The target is 4-coumarate–CoA ligase, possibly a single domain of it, and the binder is a nanobody; residues are numbered sequentially along each chain.

Target sequence: MVVISHVGAPAELEALLLTHPEIADAAVIPFPDREVGQYPMAYIVRKGGSRLSETGVMEFVAKRVAPYKRIRKVAFVSAIPKNPSGKILRKDLIKLATSKL

Starting binder sequence, the first reference: EVQLVESGGGLVQAGGSLRLSCVASGIDISEDPFAWYRQPPGNERDWVATIAGGKQLYADSVKGRFTVSRDNAKNTLYLQMNSLEPEDTATYYCWDFTDLIWGQGTLVTVSS

Every structure here was modeled, and every statement about binding is a prediction drawn from the modeled interface, not a measurement.

## Asp32 to Glu with Phe97 to Ser

When Asp32 to Glu and Phe97 to Ser were modeled together, the complex with the target was predicted to be strongly destabilized. In the reference, Phe97 in the binder's CDR3 lay against target Pro30, Pro32 and Gln38, while Asp32 in CDR1 only grazed target Lys91. The variant gave no reliable placement, so its new contacts could not be read. Ser is small and polar, which probably suits this hydrophobic strand poorly, but the mutations were not separated. The reference stayed as it was.

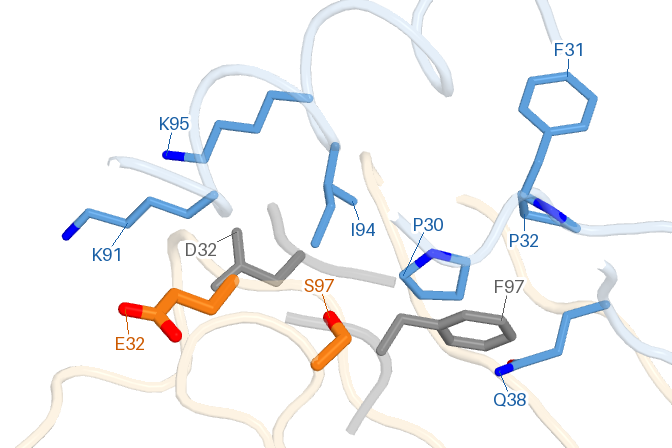
Asp32 to Glu and Phe97 to Ser near target Pro30, Pro32, Gln38 and Lys91, with the old side chains gray, the new ones orange and the target's residues blue. Here and below, any dashes link polar atoms that lie close in one sampled model; the text follows the consensus of the predictions, so the two can differ.

## Ala52 to Val

Predicted binding strength for the Ala52 to Val variant seemed higher than for the reference. Position 52 is in CDR2, where Ala had made only slight contact with target Leu101. Val rested on both Thr98 and Leu101 of the target, although binder Trp102 lost its contact with target Val3. The larger hydrophobic side chain likely covered this edge of the target better. Val52 was carried forward in the new reference.

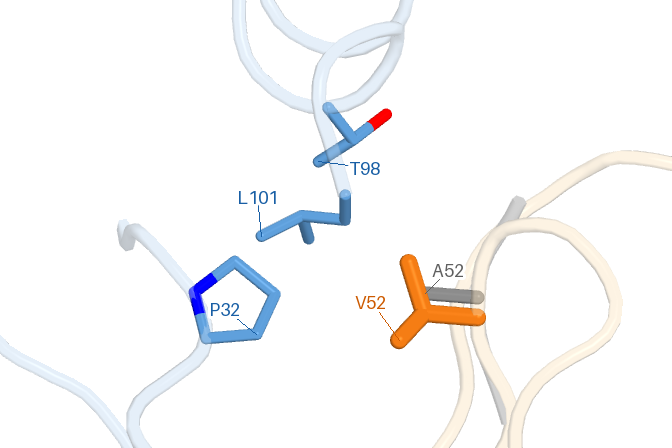
Ala52 to Val beside target Pro32, Thr98 and Leu101.

## Val52 to Phe with Tyr58 to Gln

Here is the predicted call for Val52 to Phe plus Tyr58 to Gln: binding was down. Phe52 touched the same target residues as Val52 had, Thr98 and Leu101. Position 58, also in CDR2, stayed at the fringe of target Arg34 with either side chain, and binder Leu57 gained contact with that Arg. These contacts did not explain the decline, and the pair left open which mutation mattered. Val52 and Tyr58 were kept.

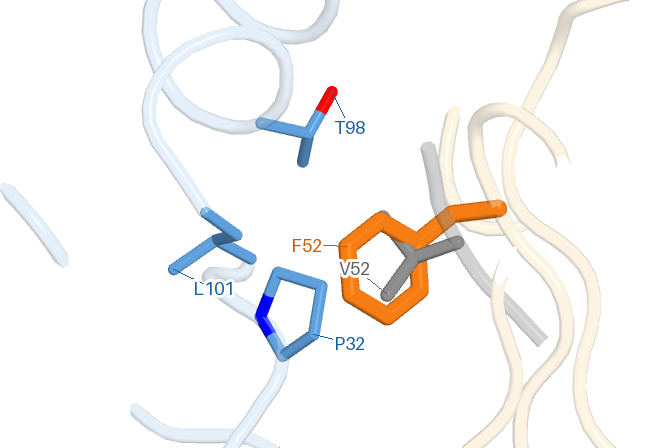
Val52 to Phe beside target Pro32, Thr98 and Leu101.

## Thr98 to Phe

In the model, Thr98 to Phe appeared to compromise binding. Thr98, in CDR3, had sat against target Lys91. Phe98 reached further, touching Lys91, Ile94 and Lys95, and binder Leu57 gained contact with target Arg34. Yet the salt bridges from binder Glu31 to Lys95 and from binder Asp32 to Lys91 disappeared, as did the contact between binder Pro33 and Ile94. Losing two charge pairs may have cost more than the added aromatic surface gave. Thr98 stayed in the reference.

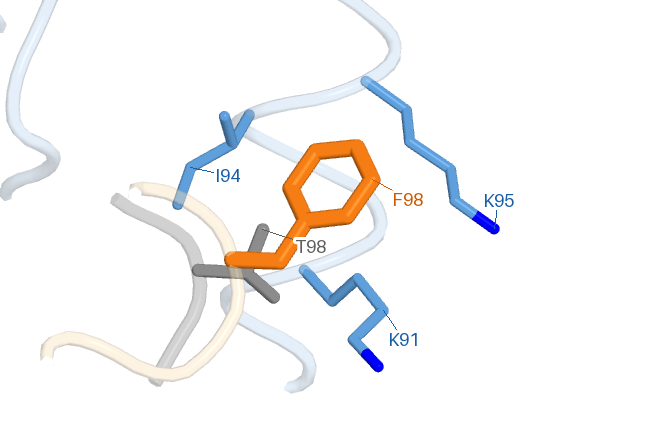
Thr98 to Phe beside target Lys91, Ile94 and Lys95.

## Asp32 to Glu with Thr50 to His

Predicted affinity for Asp32 to Glu plus Thr50 to His: a steep decline from the reference. There, Asp32 formed a salt bridge with target Lys91, while Thr50 in CDR2 lightly touched target Pro32 and Gly37. With both mutations, no dependable arrangement emerged. Glu keeps the negative charge of Asp, so loss of charge cannot be the reason, and the contacts did not show which change was responsible. Neither was kept.

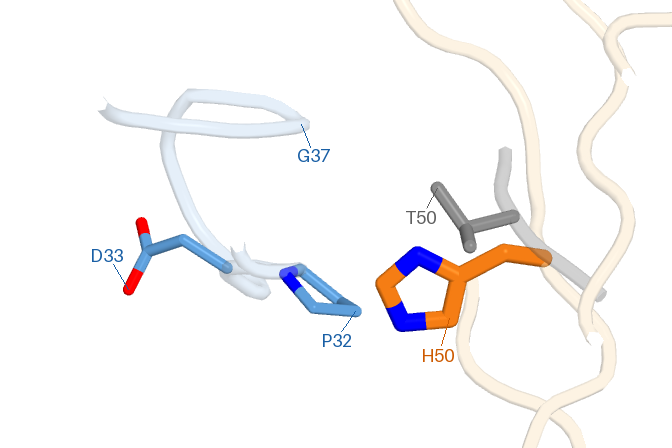
Thr50 to His near target Pro32, Asp33 and Gly37.

## Val52 to Ile with Phe97 to Leu

With Val52 to Ile and Phe97 to Leu, the association of this binder with the target was predicted to deteriorate sharply. Ile52 held on to target Thr98 but lost Leu101. Leu97 kept Pro30 but lost Pro32 and Gln38. The binder's pose shifted, and its Trp95 moved onto Pro30. Leu lacks the aromatic ring of Phe, which may have left the strand less well covered, though the effects of the two mutations could not be told apart. The reference was unchanged.

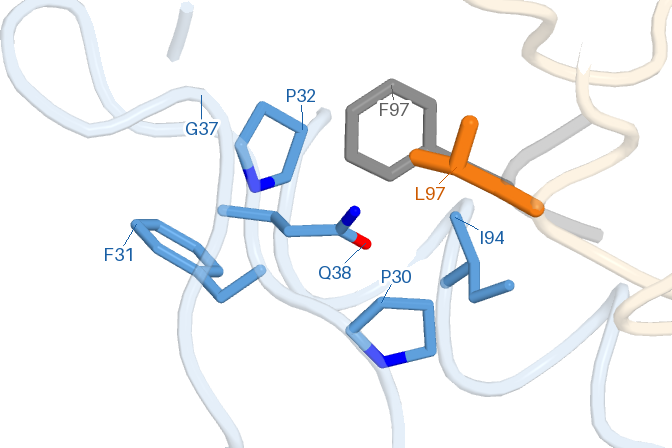
Phe97 to Leu against target Pro30, Phe31, Pro32 and Gln38.

## Thr98 to Tyr with Ile101 to Tyr

When Thr98 to Tyr and Ile101 to Tyr were modeled, the complex with the target was predicted to be strongly destabilized. Both positions lie in CDR3. Thr98 had rested on target Lys91, while Ile101 had no steady contact with the target. The variant did not settle into a trustworthy pose. Two bulky aromatic rings may have crowded the loop, but nothing showed which mattered more. Thr98 and Ile101 remained.

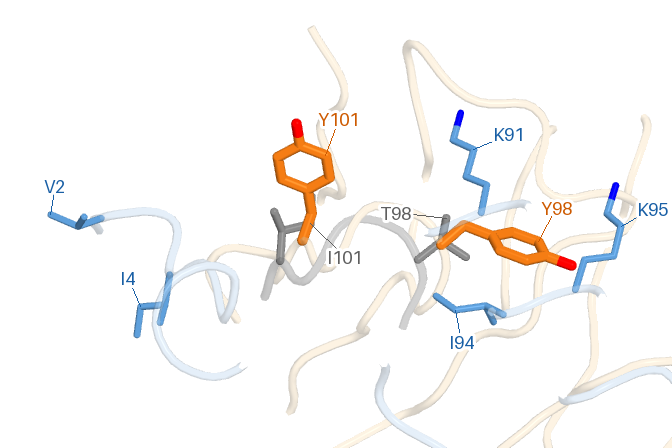
Thr98 to Tyr and Ile101 to Tyr near target Val2, Ile4, Lys91, Ile94 and Lys95.

## Asp32 to Glu with Phe97 to Ser, on the Val52 background

Predicted binding strength for this variant, Asp32 to Glu plus Phe97 to Ser, seemed far lower than for the reference. The pair had been modeled before Val52 was present; now Asp32 also began with a salt bridge to target Lys91. Phe97 still covered Pro30, Pro32 and Gln38 of the target. Again the model found no convincing pose. Removing the aromatic side chain remained a plausible cause, but not an isolated one. The reference kept Asp32 and Phe97.

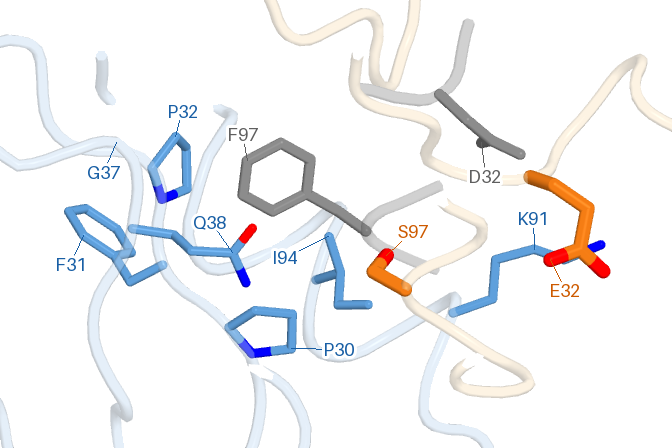
Asp32 to Glu and Phe97 to Ser on the Val52 background, near target Pro30, Pro32, Gln38 and Lys91.

## Gly53 to His with Leu57 to Met

Here is the predicted call for Gly53 to His plus Leu57 to Met: binding was up. In the reference, neither CDR2 residue held a steady contact with the target. His53 formed a side-chain hydrogen bond to the backbone of target Thr98, and Met57 lay against target Arg34. The two new contacts offered a reasonable explanation, but their shares could not be divided. Both mutations were carried forward.

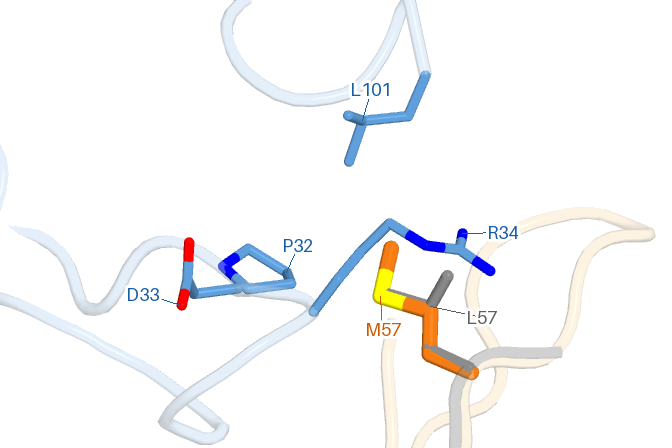
Leu57 to Met near target Pro32, Asp33, Arg34 and Leu101.

## Glu31 to Leu with Phe97 to Trp

In the model, Glu31 to Leu plus Phe97 to Trp appeared to compromise binding severely. Trp97 kept contact with target Pro30, Pro32 and Gln38 and added Phe31. Leu31, however, had no steady contact, where Glu31 had formed a salt bridge with target Lys95. Binder Asp32 lost its salt bridge with Lys91, binder Asp99 gained one there, and Val52 lost Thr98. Loss of the acidic side chain at 31 may have contributed, but Trp97 could not be cleared. Neither mutation was kept.

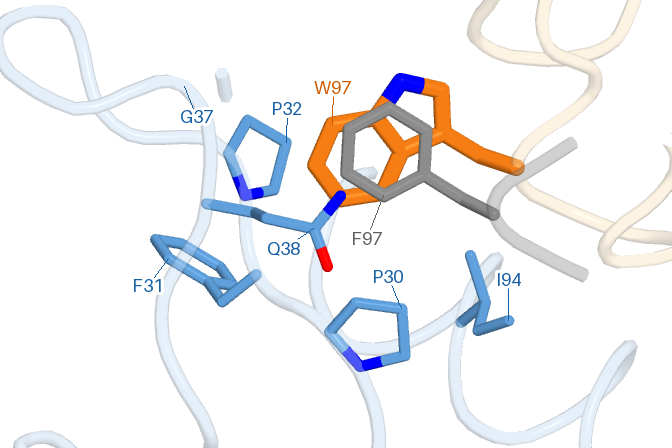
Phe97 to Trp against target Pro30, Phe31, Pro32 and Gln38.

## Tyr58 to Gln

Predicted affinity for Tyr58 to Gln: no real departure from the reference. Both side chains only skimmed target Arg34, which fits a position at the margin of the interface. Binder Val52 lost its contact with target Thr98, without a clear predicted cost. The result cast some suspicion on Phe52 in the earlier pair, although the background had changed since then. Tyr58 stayed.

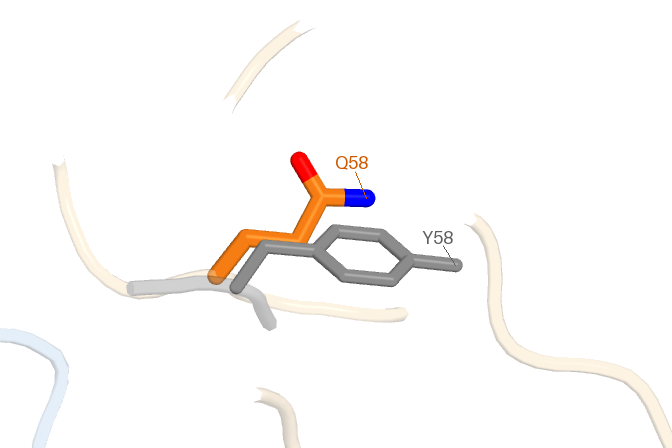
Tyr58 to Gln, with no target residue close enough to be drawn.

## Met57 to Lys with Leu100 to Ile

With Met57 to Lys and Leu100 to Ile, the association of this binder with the target was predicted to deteriorate sharply. Met57 had lain against target Arg34, and Leu100 in CDR3 had filled a spot beside target Pro10 and Pro30. No reliable pose was found for the variant. Lys57 would have brought a positive charge near the positive Arg34, a possible source of repulsion, but the role of Ile100 stayed unknown. Met57 and Leu100 were retained.

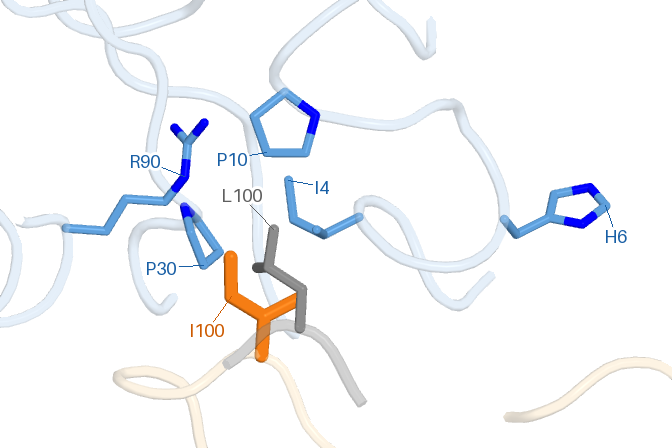
Leu100 to Ile near target Ile4, His6, Pro10, Pro30 and Arg90.

## Trp95 to Ala with Thr98 to Val

When Trp95 to Ala and Thr98 to Val were modeled, the complex with the target was predicted to be strongly destabilized. Trp95, in CDR3, had covered target Gln38; Ala95 touched nothing steadily. Val98 kept the contacts of Thr98 with target Lys91 and Ile94. The pose moved, and binder Trp47 lost Glu35 while Leu100 lost Pro10 and Pro30. Loss of the large Trp side chain was the likelier cause, though the variant did not isolate it. The reference stood.

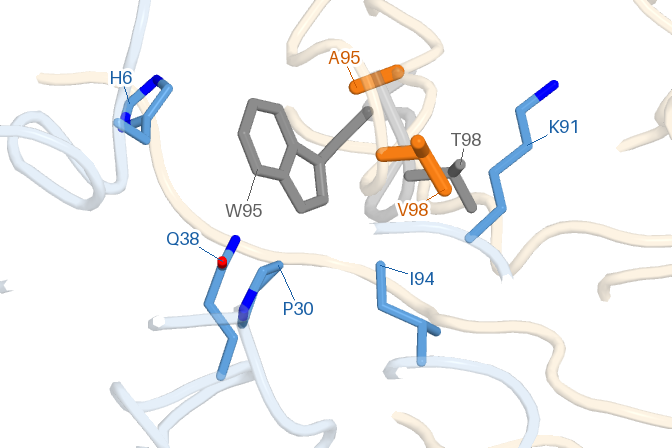
Trp95 to Ala and Thr98 to Val near target His6, Pro30, Gln38, Lys91 and Ile94.

## Lys55 to Glu with Leu100 to Met

Predicted binding strength for the Lys55 to Glu plus Leu100 to Met variant seemed higher than for the reference. Lys55, in CDR2, had rested on target Leu101; Glu55 instead formed a salt bridge with target Arg34. Met100 kept Pro10 and Pro30 and added Arg90. Binder Trp95 gained target Ser5, while Val52 lost Thr98. Opposite charges at 55 and Arg34 probably helped, but Met100 may have shared the credit. Both mutations entered the reference.

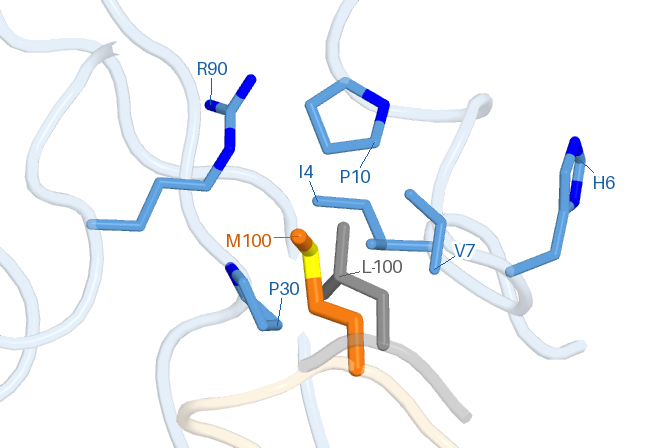
Leu100 to Met near target Ile4, His6, Val7, Pro10, Pro30 and Arg90.

## His53 to Tyr with Thr98 to Leu

Here is the predicted call for His53 to Tyr plus Thr98 to Leu: binding was down. Tyr53 lost the hydrogen bond to the backbone of target Thr98 and made only faint contact with Ser99 and Leu101. Leu98 spread across target Lys91, Ile94 and Lys95, while binder Trp95 lost Ser5. The missing hydrogen bond may have mattered, but Leu98 could also have contributed. His53 and Thr98 were kept.

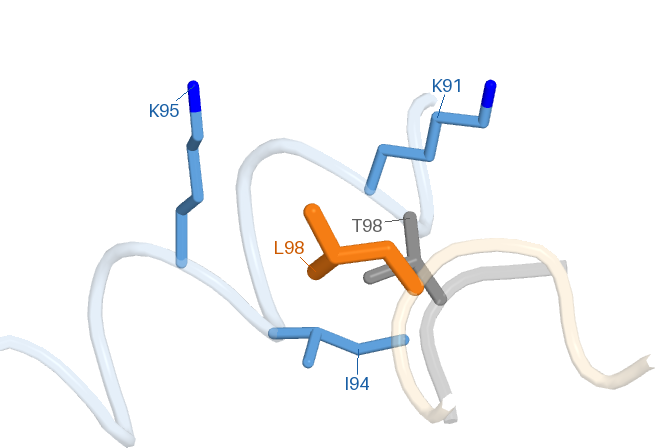
Thr98 to Leu beside target Lys91, Ile94 and Lys95.

## Phe97 to Val

In the model, Phe97 to Val appeared to compromise binding. Val97 kept target Pro30 but lost Pro32 and Gln38. Binder Trp95 gained a hydrogen bond to Gln38, and Thr98 gained contact with Lys95. Against that, binder Tyr37 lost its hydrogen bond to Gln38, Trp95 lost Ser5 and Met100 lost Arg90. Val's smaller, non-aromatic side chain probably covered the strand less fully. Phe97 stayed.

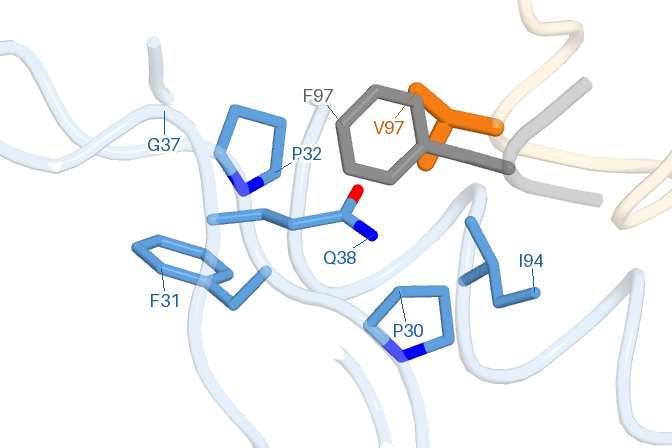
Phe97 to Val against target Pro30, Phe31, Pro32 and Gln38.

## The final design

The overall best was the variant that introduced Glu55 and Met100, on a background already carrying Val52, His53 and Met57. It was predicted to bind far better than the starting design.

Final binder sequence: EVQLVESGGGLVQAGGSLRLSCVASGIDISEDPFAWYRQPPGNERDWVATIVHGEQMYADSVKGRFTVSRDNAKNTLYLQMNSLEPEDTATYYCWDFTDMIWGQGTLVTVSS

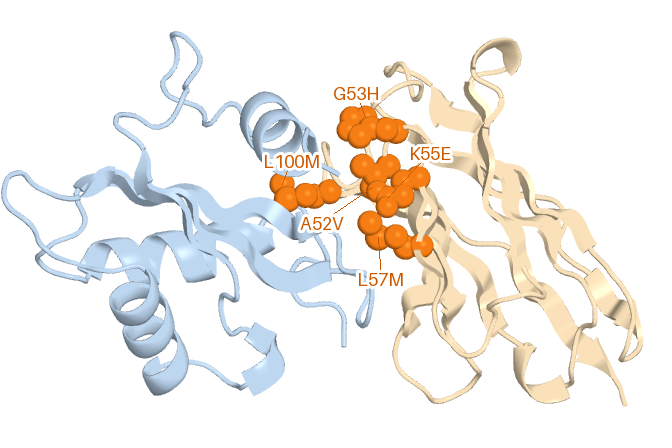
The whole final complex, with the target pale blue, the binder pale orange and the side chains that differ from the start shown as orange spheres.

## What this target wants from a binder

The predictions favored Phe97 against the target strand at Pro30, Pro32 and Gln38. Val alone was worse there, and Ser, Leu and Trp fared badly in pairs. Nearby, they favored a large Trp95 and a flexible, hydrophobic Met100 beside Pro10, Pro30 and Arg90, though neither was tested alone.

In CDR2, Val52 was favored over Ala; Phe and Ile did less well, but only in pairs. His53, Glu55 and Met57 suited the region around Thr98 and Arg34, with credit shared among paired mutations. A positive charge facing Arg34 was best avoided.

Acidic side chains at 31 and 32 suited target Lys91 and Lys95, and in the final model Asp32 paired with Lys95. Replacing Asp32 with Glu was never tested alone. At 98, compact Thr was favored: Phe gained contacts yet was predicted to bind worse. More contact, then, did not guarantee a better prediction. Tyr58 appeared to tolerate change, while the framework contacts of Tyr37 and Trp47 were never probed by mutation.